Side-chain swaps in a nanobody against an archaeal thioredoxin

The target is thioredoxin from Archaea: MSLELIDFSATWCGPCRMQKPIIEELKTKYAKVNFRIVDIDESPDMARTYNIHAVPTLVVLKDGKEVSRFVGVSSKEKLETEIGKYL

The starting nanobody, numbered sequentially along its chain, is: QLQLVESGGGLVQAGGSMRLSCAASGTISNYLMGWHRQAPGKQRELVARIFDGGSYYDDSVKGRFTISRDNTKNTVYLQMNSLKVEDTAVYYCAAHEVDPDTGAISKDPYWGQGTQVTVSS

The predicted pose of the binder on its target:
């Protein structure tokens, strides 16, 4: 049983830099959740697999299956509410 | 569908200057506009990008090239000064759509056809 949140990002993406500190804070609070930041230019196969069309895009996986996604910068509170549904 | 047409390329001597233009078929105000270049036998590389007054430059061109845009003319410019032989390439205009509600930036840009810049010694 696993819960994962993937932040799809790019080095040329200004809003992605706003998202990163939020992800880092959540990592310290939720040890049971696997948080990943994935660069779409370094991992194009992952971006294709999850049909990423814009950055940042955050994808929540429960037991390897996508259960929700967020396009654009997402607040800590919004992400906490969503991951809490599956804890 | 946004269409992009580059112009202003040609032959120039090293140390010279040249200005490229990229005319868009529609409004560019919600786009991250950029210039890329591709030298013979090399991969296309980012040169400069501009959105909402902010700009980025590759280290190889910083201080020599300036990107700017005129939203009323739907045109983006690349002013190239102190040109070097290694700046020889086909220059392409690119436009990434920015979602005005979410701020998310599209992964795949629209591309122009390219304009050749040749810098001779």
């Amino acid at each position: 049983m696993s819960l994962e949140l993937i932040d799809f990002s790019a080095t040329w993406c200004g809003p992605c830099r706003m998202q990163k500190p939020i992800i880092e804070e959540l990592k310290t609070k939720y040890a049971k959740v696997n948080f990943r930041i994935v660069d779409i230019d370094e991992s194009p196969d992952m971006a294709r697999t999850y049909n990423i069309h814009a950055v940042p895009t955050l994808v929540v996986l429960k037991d390897g299956k996508e259960v929700s996604r967020f396009v654009g910068v997402s607040s800590k509170e919004k992400l906490e509410t969503e991951i809490g549904k599956y804890l | 569908q946004l269409q992009l047409v580059e112009s202003g390329g040609g032959l120039v001597q090293a140390g010279g200057s040249m200005r490229l233009s990229c005319a868009a078929s529609g409004t560019i105000s919600n786009y991250l506009m950029g210039w890329h270049r591709q030298a013979p036998g090399k991969q296309r590389e980012l040169v400069a990008r501009i959105f909402d007054g902010g700009s980025y430059y590759d280290d190889s061109v910083k201080g020599r090239f300036t990107i700017s845009r005129d939203n009323t003319k739907n045109t983006v410019y690349l002013q190239m000064n102190s040109l070097k032989v290694e700046d020889t390439a086909v220059y392409y205009c690119a436009a990434h759509e920015v979602d005005p509600d979410t701020g998310a930036i599209s992964k795949d840009p629209y591309w122009g056809q390219g304009t050749q810049v040749t810098v001779s010694s």

All structures here, and every gain or loss in binding, are computed predictions that no experiment has checked.

1. The first variant is I105L/S106T, in the binder's CDR3 loop. The starting design cannot be placed reliably on the target, so its contacts are unknown. The pair is predicted to impair binding. The placement stays uncertain, and the start remains the best design so far.

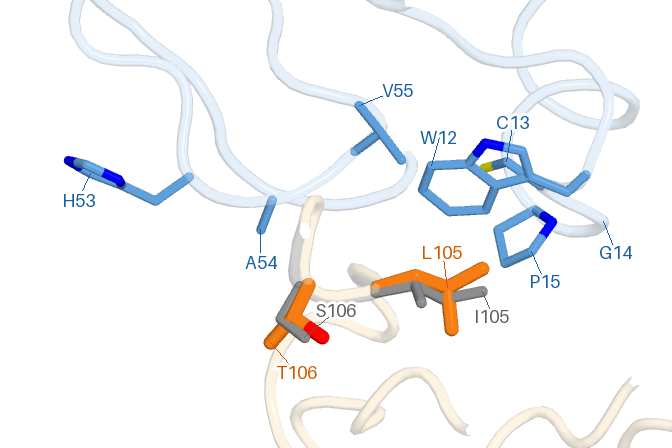
I105L/S106T near target Trp12, Pro15 and Val55, with old side chains gray, new ones orange and target residues blue. Only one of the repeated predictions is pictured each time, with dashes for its possible hydrogen bonds; the text counts only contacts that most of the models share.

2. H96W/I105V enlarges one CDR3 side chain and trims another, neither with known partners. This variant is inferior by the score and is dropped. It gives no dependable structure from which to infer a cause.

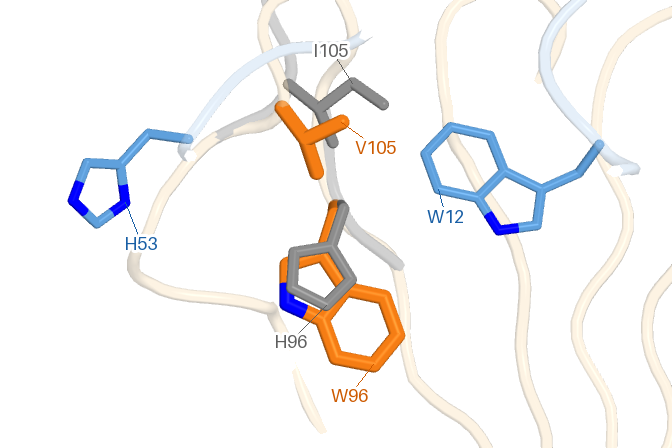
H96W/I105V beside target Trp12 and His53, with the old binder laid onto the new pose.

3. L32Q/I105P puts an amide in CDR1 and a proline in CDR3, again with no known contacts to compare. The swaps are expected to hurt and are not kept. Proline removes a backbone NH, but with the binding mode unresolved, neither swap can be singled out.

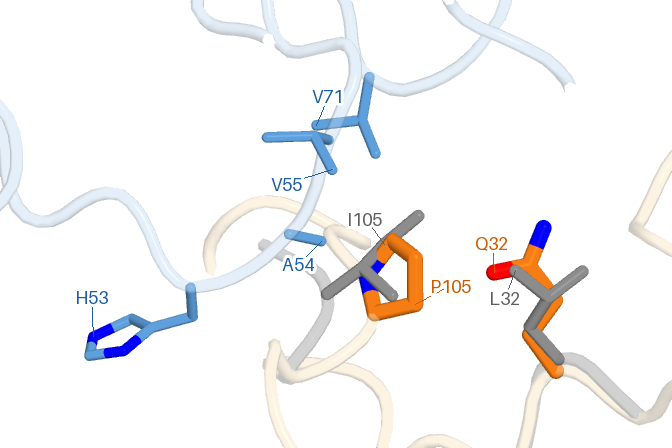
L32Q/I105P with target His53, Ala54, Val55 and Val71, the old binder superposed on the new pose.

4. G103N adds a side chain at a CDR3 glycine whose surroundings are undefined. The swap is predicted to be neutral, so the start is retained. Binder Asn103 does rest against target Pro15, but this contact brings no evident advantage.

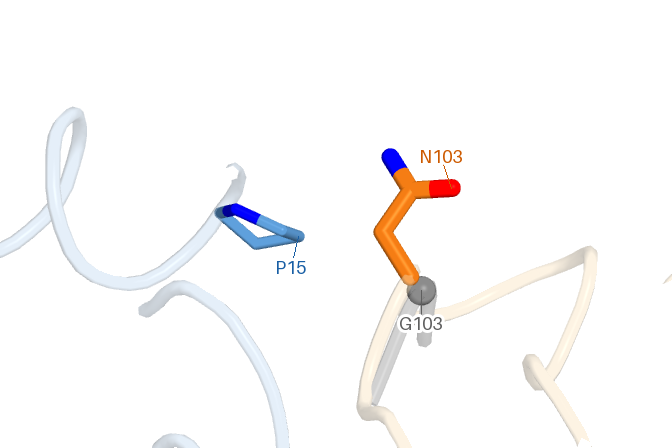
G103N next to target Pro15.

5. I105D exchanges the CDR3 isoleucine, still without assigned partners, for a carboxylate. The variant is expected to be a weaker binder and is set aside. No trustworthy pose emerges, though the result suggests that a charge suits this position less well than isoleucine.

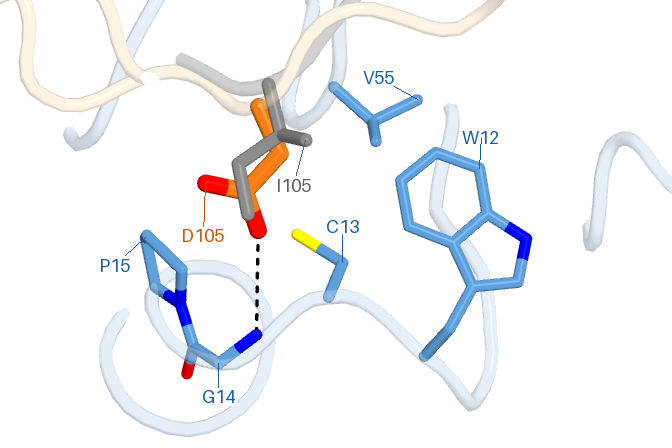
I105D near target Trp12, Cys13, Pro15 and Val55.

6. F51L replaces a CDR2 aromatic ring of unknown role with a smaller aliphatic group. It is predicted to improve binding and becomes the best design so far. The complex can now be modelled, yet binder Leu51 makes no persistent contact with the target. Its benefit may be indirect, perhaps through the way the loops settle.

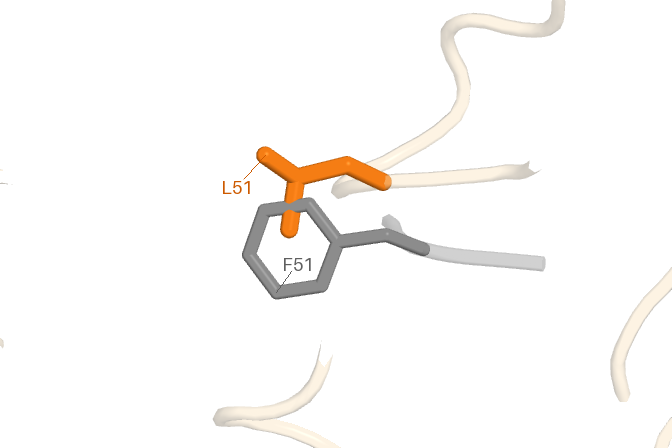
F51L, with no target residue near enough to draw.

7. T102Y alters a CDR3 threonine that only grazes target Val71, Gly72 and Val73. Predicted binding is essentially unchanged, and the threonine stays. The binder adopts a different pose, in which Tyr102 merely brushes target Ala54 and Val71, so the ring apparently finds nowhere to bury itself.

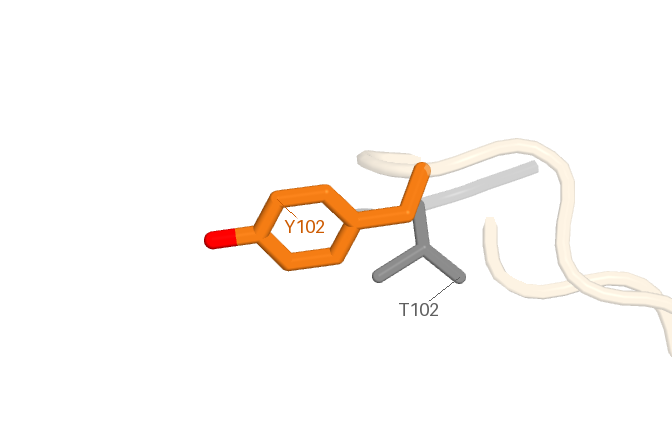
T102Y, with the old binder laid onto the new pose and no target residue within drawing range.

8. G103L/K107L changes two CDR3 residues. Gly103 scarcely reaches target Pro15, while Lys107 lies against target Ile40, Ile52 and His53 and shares a main-chain hydrogen bond with His53. The variant is expected to be a far stronger binder, and both swaps are carried forward. Leu103 covers target Pro15, Met18 and Val73. Leu107 keeps the lysine's contacts and adds target Trp12, Ala54 and Val55. Elsewhere, binder Tyr56 meets target Trp12, binder Ile105 meets target Cys13, and binder Thr102 bonds backbone to backbone with target Val73. Binder Leu46 leaves Trp12, and binder Arg49 loses both a hydrogen bond to that residue's backbone and an unfavorable approach to target Arg17. Burial of nonpolar surface probably drives the gain, although this variant cannot apportion it between the leucines.

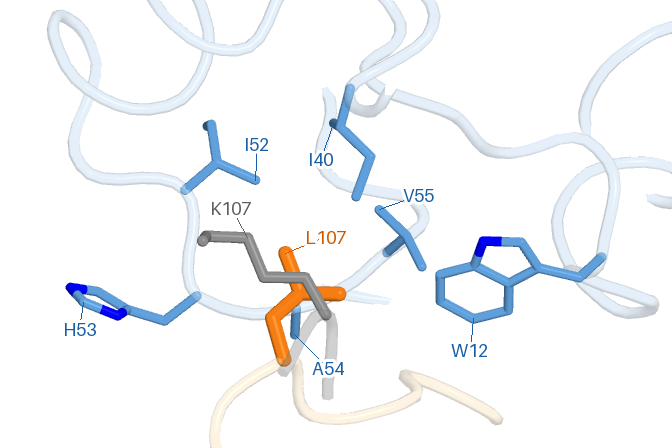
K107L among target Trp12, Ile40, Ile52, His53, Ala54 and Val55.

9. L32D places an acid in CDR1, where leucine leans on target Trp12. The swap is predicted to be beneficial and is kept. Binder Asp32 hardly touches the tryptophan, while framework Leu46 regains its contact with it. This exchange of partners does not clearly explain the gain.

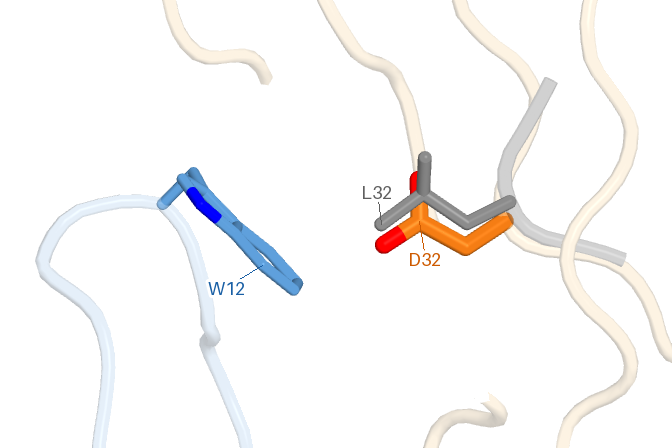
L32D beside target Trp12.

10. G54E/H96L changes a CDR2 glycine and a CDR3 histidine, neither in lasting contact with the target. The variant is superior by the score and becomes the best design so far. Binder Glu54 forms a salt bridge with target Arg17, and binder Leu96 joins the side chains around target Trp12. Binder Ile105 parts from target Cys13, and binder Asp108 loses a hydrogen bond to target His53. The charge pair, the added nonpolar packing or both may outweigh those losses.

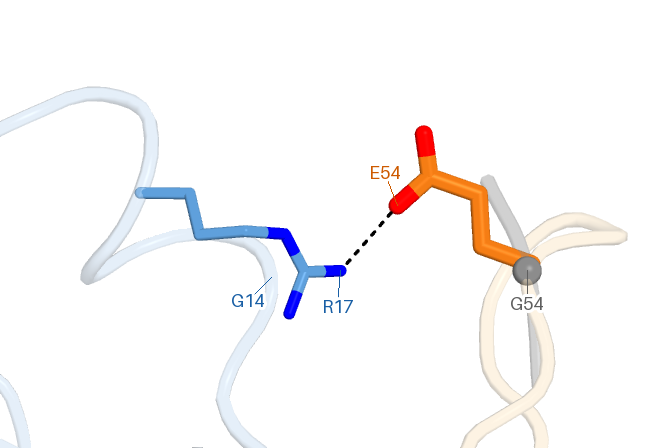
G54E with target Gly14 and Arg17.

11. Y56L removes a CDR2 ring that lies against target Thr11 and Trp12. This is expected to hurt greatly, so tyrosine is retained. Leu56 still reaches Trp12 but not Thr11, and binder Leu46 also loses Trp12, although binder Ile105 regains target Cys13. A broad, flat ring seems to span this surface better than a shorter, branched side chain.

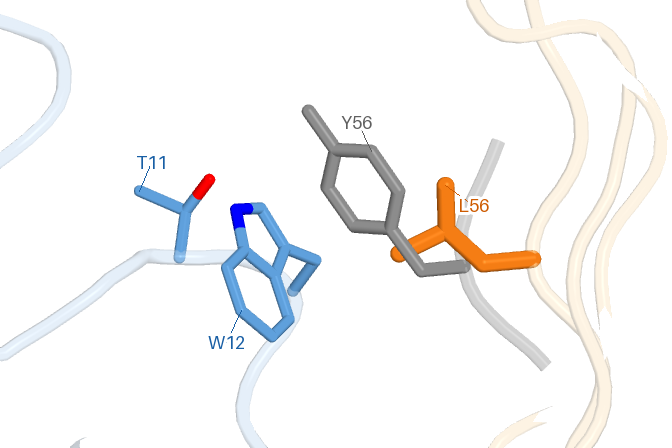
Y56L against target Thr11 and Trp12.

12. A104F/L107D changes binder Ala104, which touches target Val71, and binder Leu107, which occupies the patch formed by target Trp12, Ile40 and Ile52 through Val55. The pair is predicted to be strongly deleterious and is discarded. The binder can no longer be placed with confidence. A charge in the nonpolar patch, crowding by phenylalanine or both could be responsible.

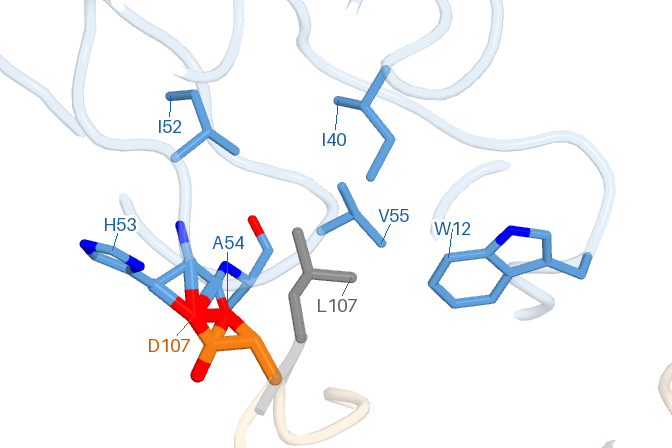
L107D, from A104F/L107D, with target Trp12, Ile40 and Ile52 through Val55.

13. L107S substitutes a small hydroxyl side chain for the leucine in that same patch. The variant is far inferior by the score, and leucine stays. Ser107 preserves the main-chain bond to target His53 and adds a hydrogen bond to its backbone, but the packing disappears. Binder Ile105 and Asp108 recover their contacts with target Cys13 and His53, respectively. Extra hydrogen bonds apparently cannot replace the buried hydrocarbon.

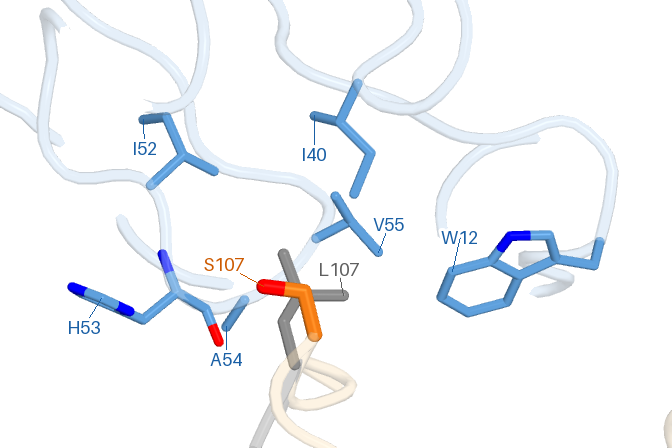
L107S facing target Trp12, Ile40, His53 and Val55.

14. L107D now comes alone, replacing the leucine between target Trp12, Ile40 and Ile52. It is predicted to impair binding severely and is not adopted. Asp107 holds only target His53, through packing and the main-chain bond, while binder Ile105 again touches target Cys13. The acid is thus costly even without Phe104, probably because it leaves the hydrophobic patch uncovered and is hard to strip of water.

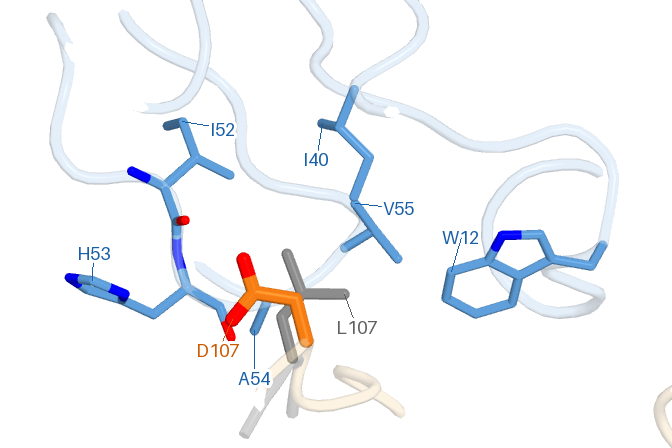
L107D near target Trp12, Ile40, Ile52 and His53.

15. I105Y enlarges a CDR3 residue that sits against target Trp12 and Pro15 and pairs its backbone with target Val55. A much weaker binder is expected, and isoleucine is kept. Tyr105 makes the same contacts, so these do not account for the drop. The ring may simply fit the space less comfortably.

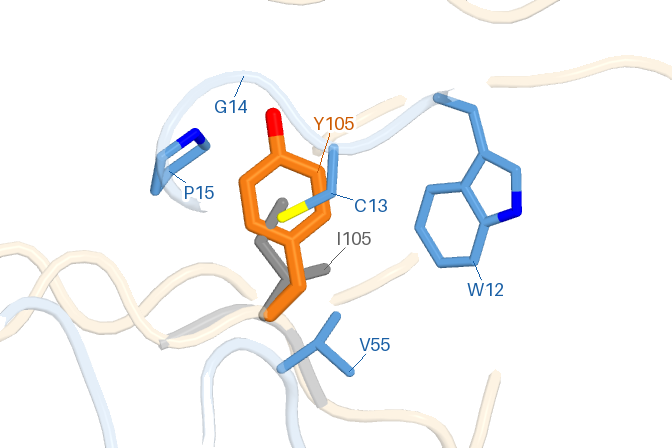
I105Y beside target Trp12, Cys13, Pro15 and Val55.

16. L103V/A104N shortens the leucine lying on target Pro15, Met18 and Val73, and replaces the alanine on target Val71 with an amide. Together the swaps are expected to hurt badly, and neither is retained. Val103 touches target Trp12 and Pro15 and makes the backbone bond to target Val55 previously made by binder Ile105. Asn104 only skims target His53 and Ala54. The loop appears to have slipped out of register, which either swap might cause.

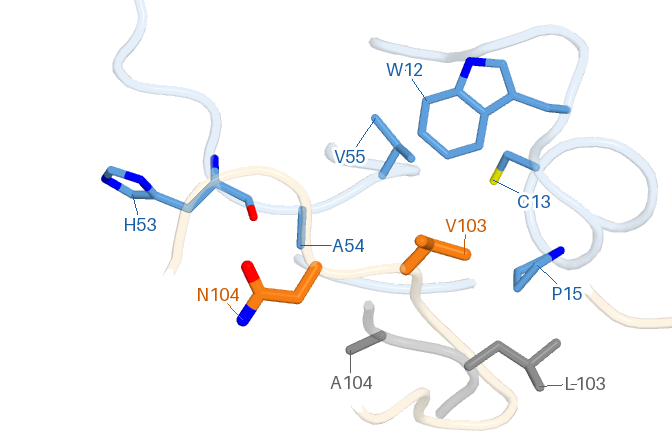
L103V/A104N with target Trp12, Pro15, His53 and Val55, the old binder overlaid on the new pose.

17. L103D/L107A replaces the leucine at target Pro15, Met18 and Val73 along with the one in the patch around target Ile40. This variant is predicted to be highly deleterious and is dropped. Asp103 keeps only target Pro15, and Ala107 only target His53. Binder Thr102 loses its backbone bond to target Val73, while binder Asp108 regains its bond to His53. Lost nonpolar packing is the likely cause, though each site's share is unknown.

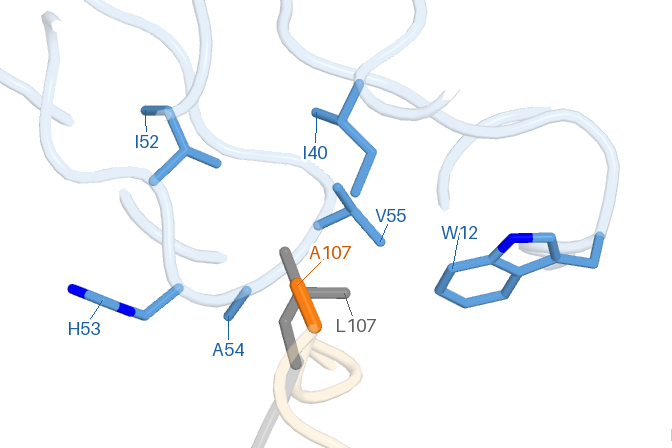
L107A with target Trp12, Ile40 and Ile52 through Val55.

18. Y56L/L96I alters two binder residues that touch target Trp12, with the tyrosine also reaching target Thr11. By the score the variant is far inferior, leaving the best design so far unchanged. Neither new side chain stays in contact with the target. Binder Leu46 and Arg49 also lose Trp12, and the salt bridge from binder Glu54 to target Arg17 breaks, suggesting that these contacts depend on one another. Since Y56L alone carries a large predicted penalty, the effect of L96I is uncertain.

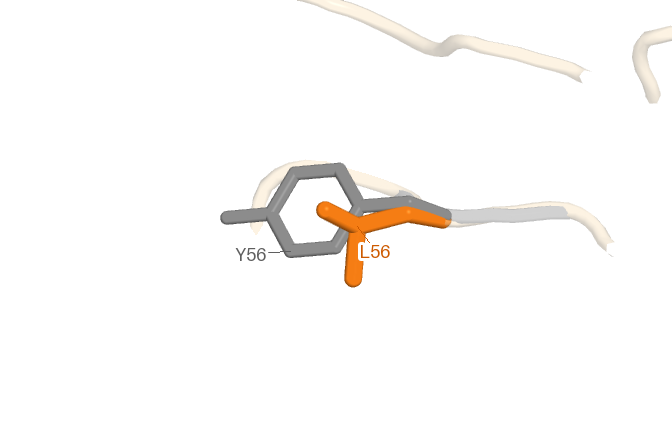
Y56L, with the old binder superposed on the new pose and no target residue close enough to show.

The best design overall is variant 10, which carries L32D/F51L/G54E/H96L/G103L/K107L. It has a confidently modelled interface and is expected to be a far stronger binder than the start.

Its sequence is: QLQLVESGGGLVQAGGSMRLSCAASGTISNYDMGWHRQAPGKQRELVARILDGESYYDDSVKGRFTISRDNTKNTVYLQMNSLKVEDTAVYYCAALEVDPDTLAISLDPYWGQGTQVTVSS

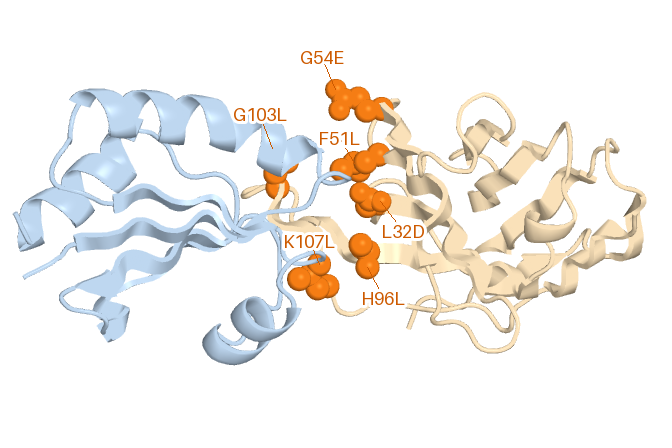
The whole final complex, with the target pale blue, the binder pale orange and side chains that differ from the start as orange spheres.

Against this target, the predictions favor a CDR3 that combines backbone pairing with nonpolar packing. Binder Thr102, Ile105 and Leu107 make main-chain hydrogen bonds to target Val73, Val55 and His53, respectively. Leucine is preferred at binder position 107, to cover the patch around target Trp12, Ile40 and Val55, and apparently at 103, to span target Pro15, Met18 and Val73. Between them, binder Ala104 rests on target Val71, and no variant that replaces Ile105 fares as well as its parent.

The predictions also favor enclosing target Trp12, with a tyrosine ring at binder position 56 supported by binder Leu46, Arg49 and Leu96. An acid at binder position 54 complements target Arg17, though its contribution is not separated from that of Leu96. Binder Leu51, which touches target Pro15 in the final model, and binder Asp32 are each expected to help, for less evident reasons. The changes to avoid are small polar or acidic residues at binder position 107, tyrosine or aspartate at 105, leucine in place of the ring at 56, and combinations that shorten Leu103 or shift the register of the loop.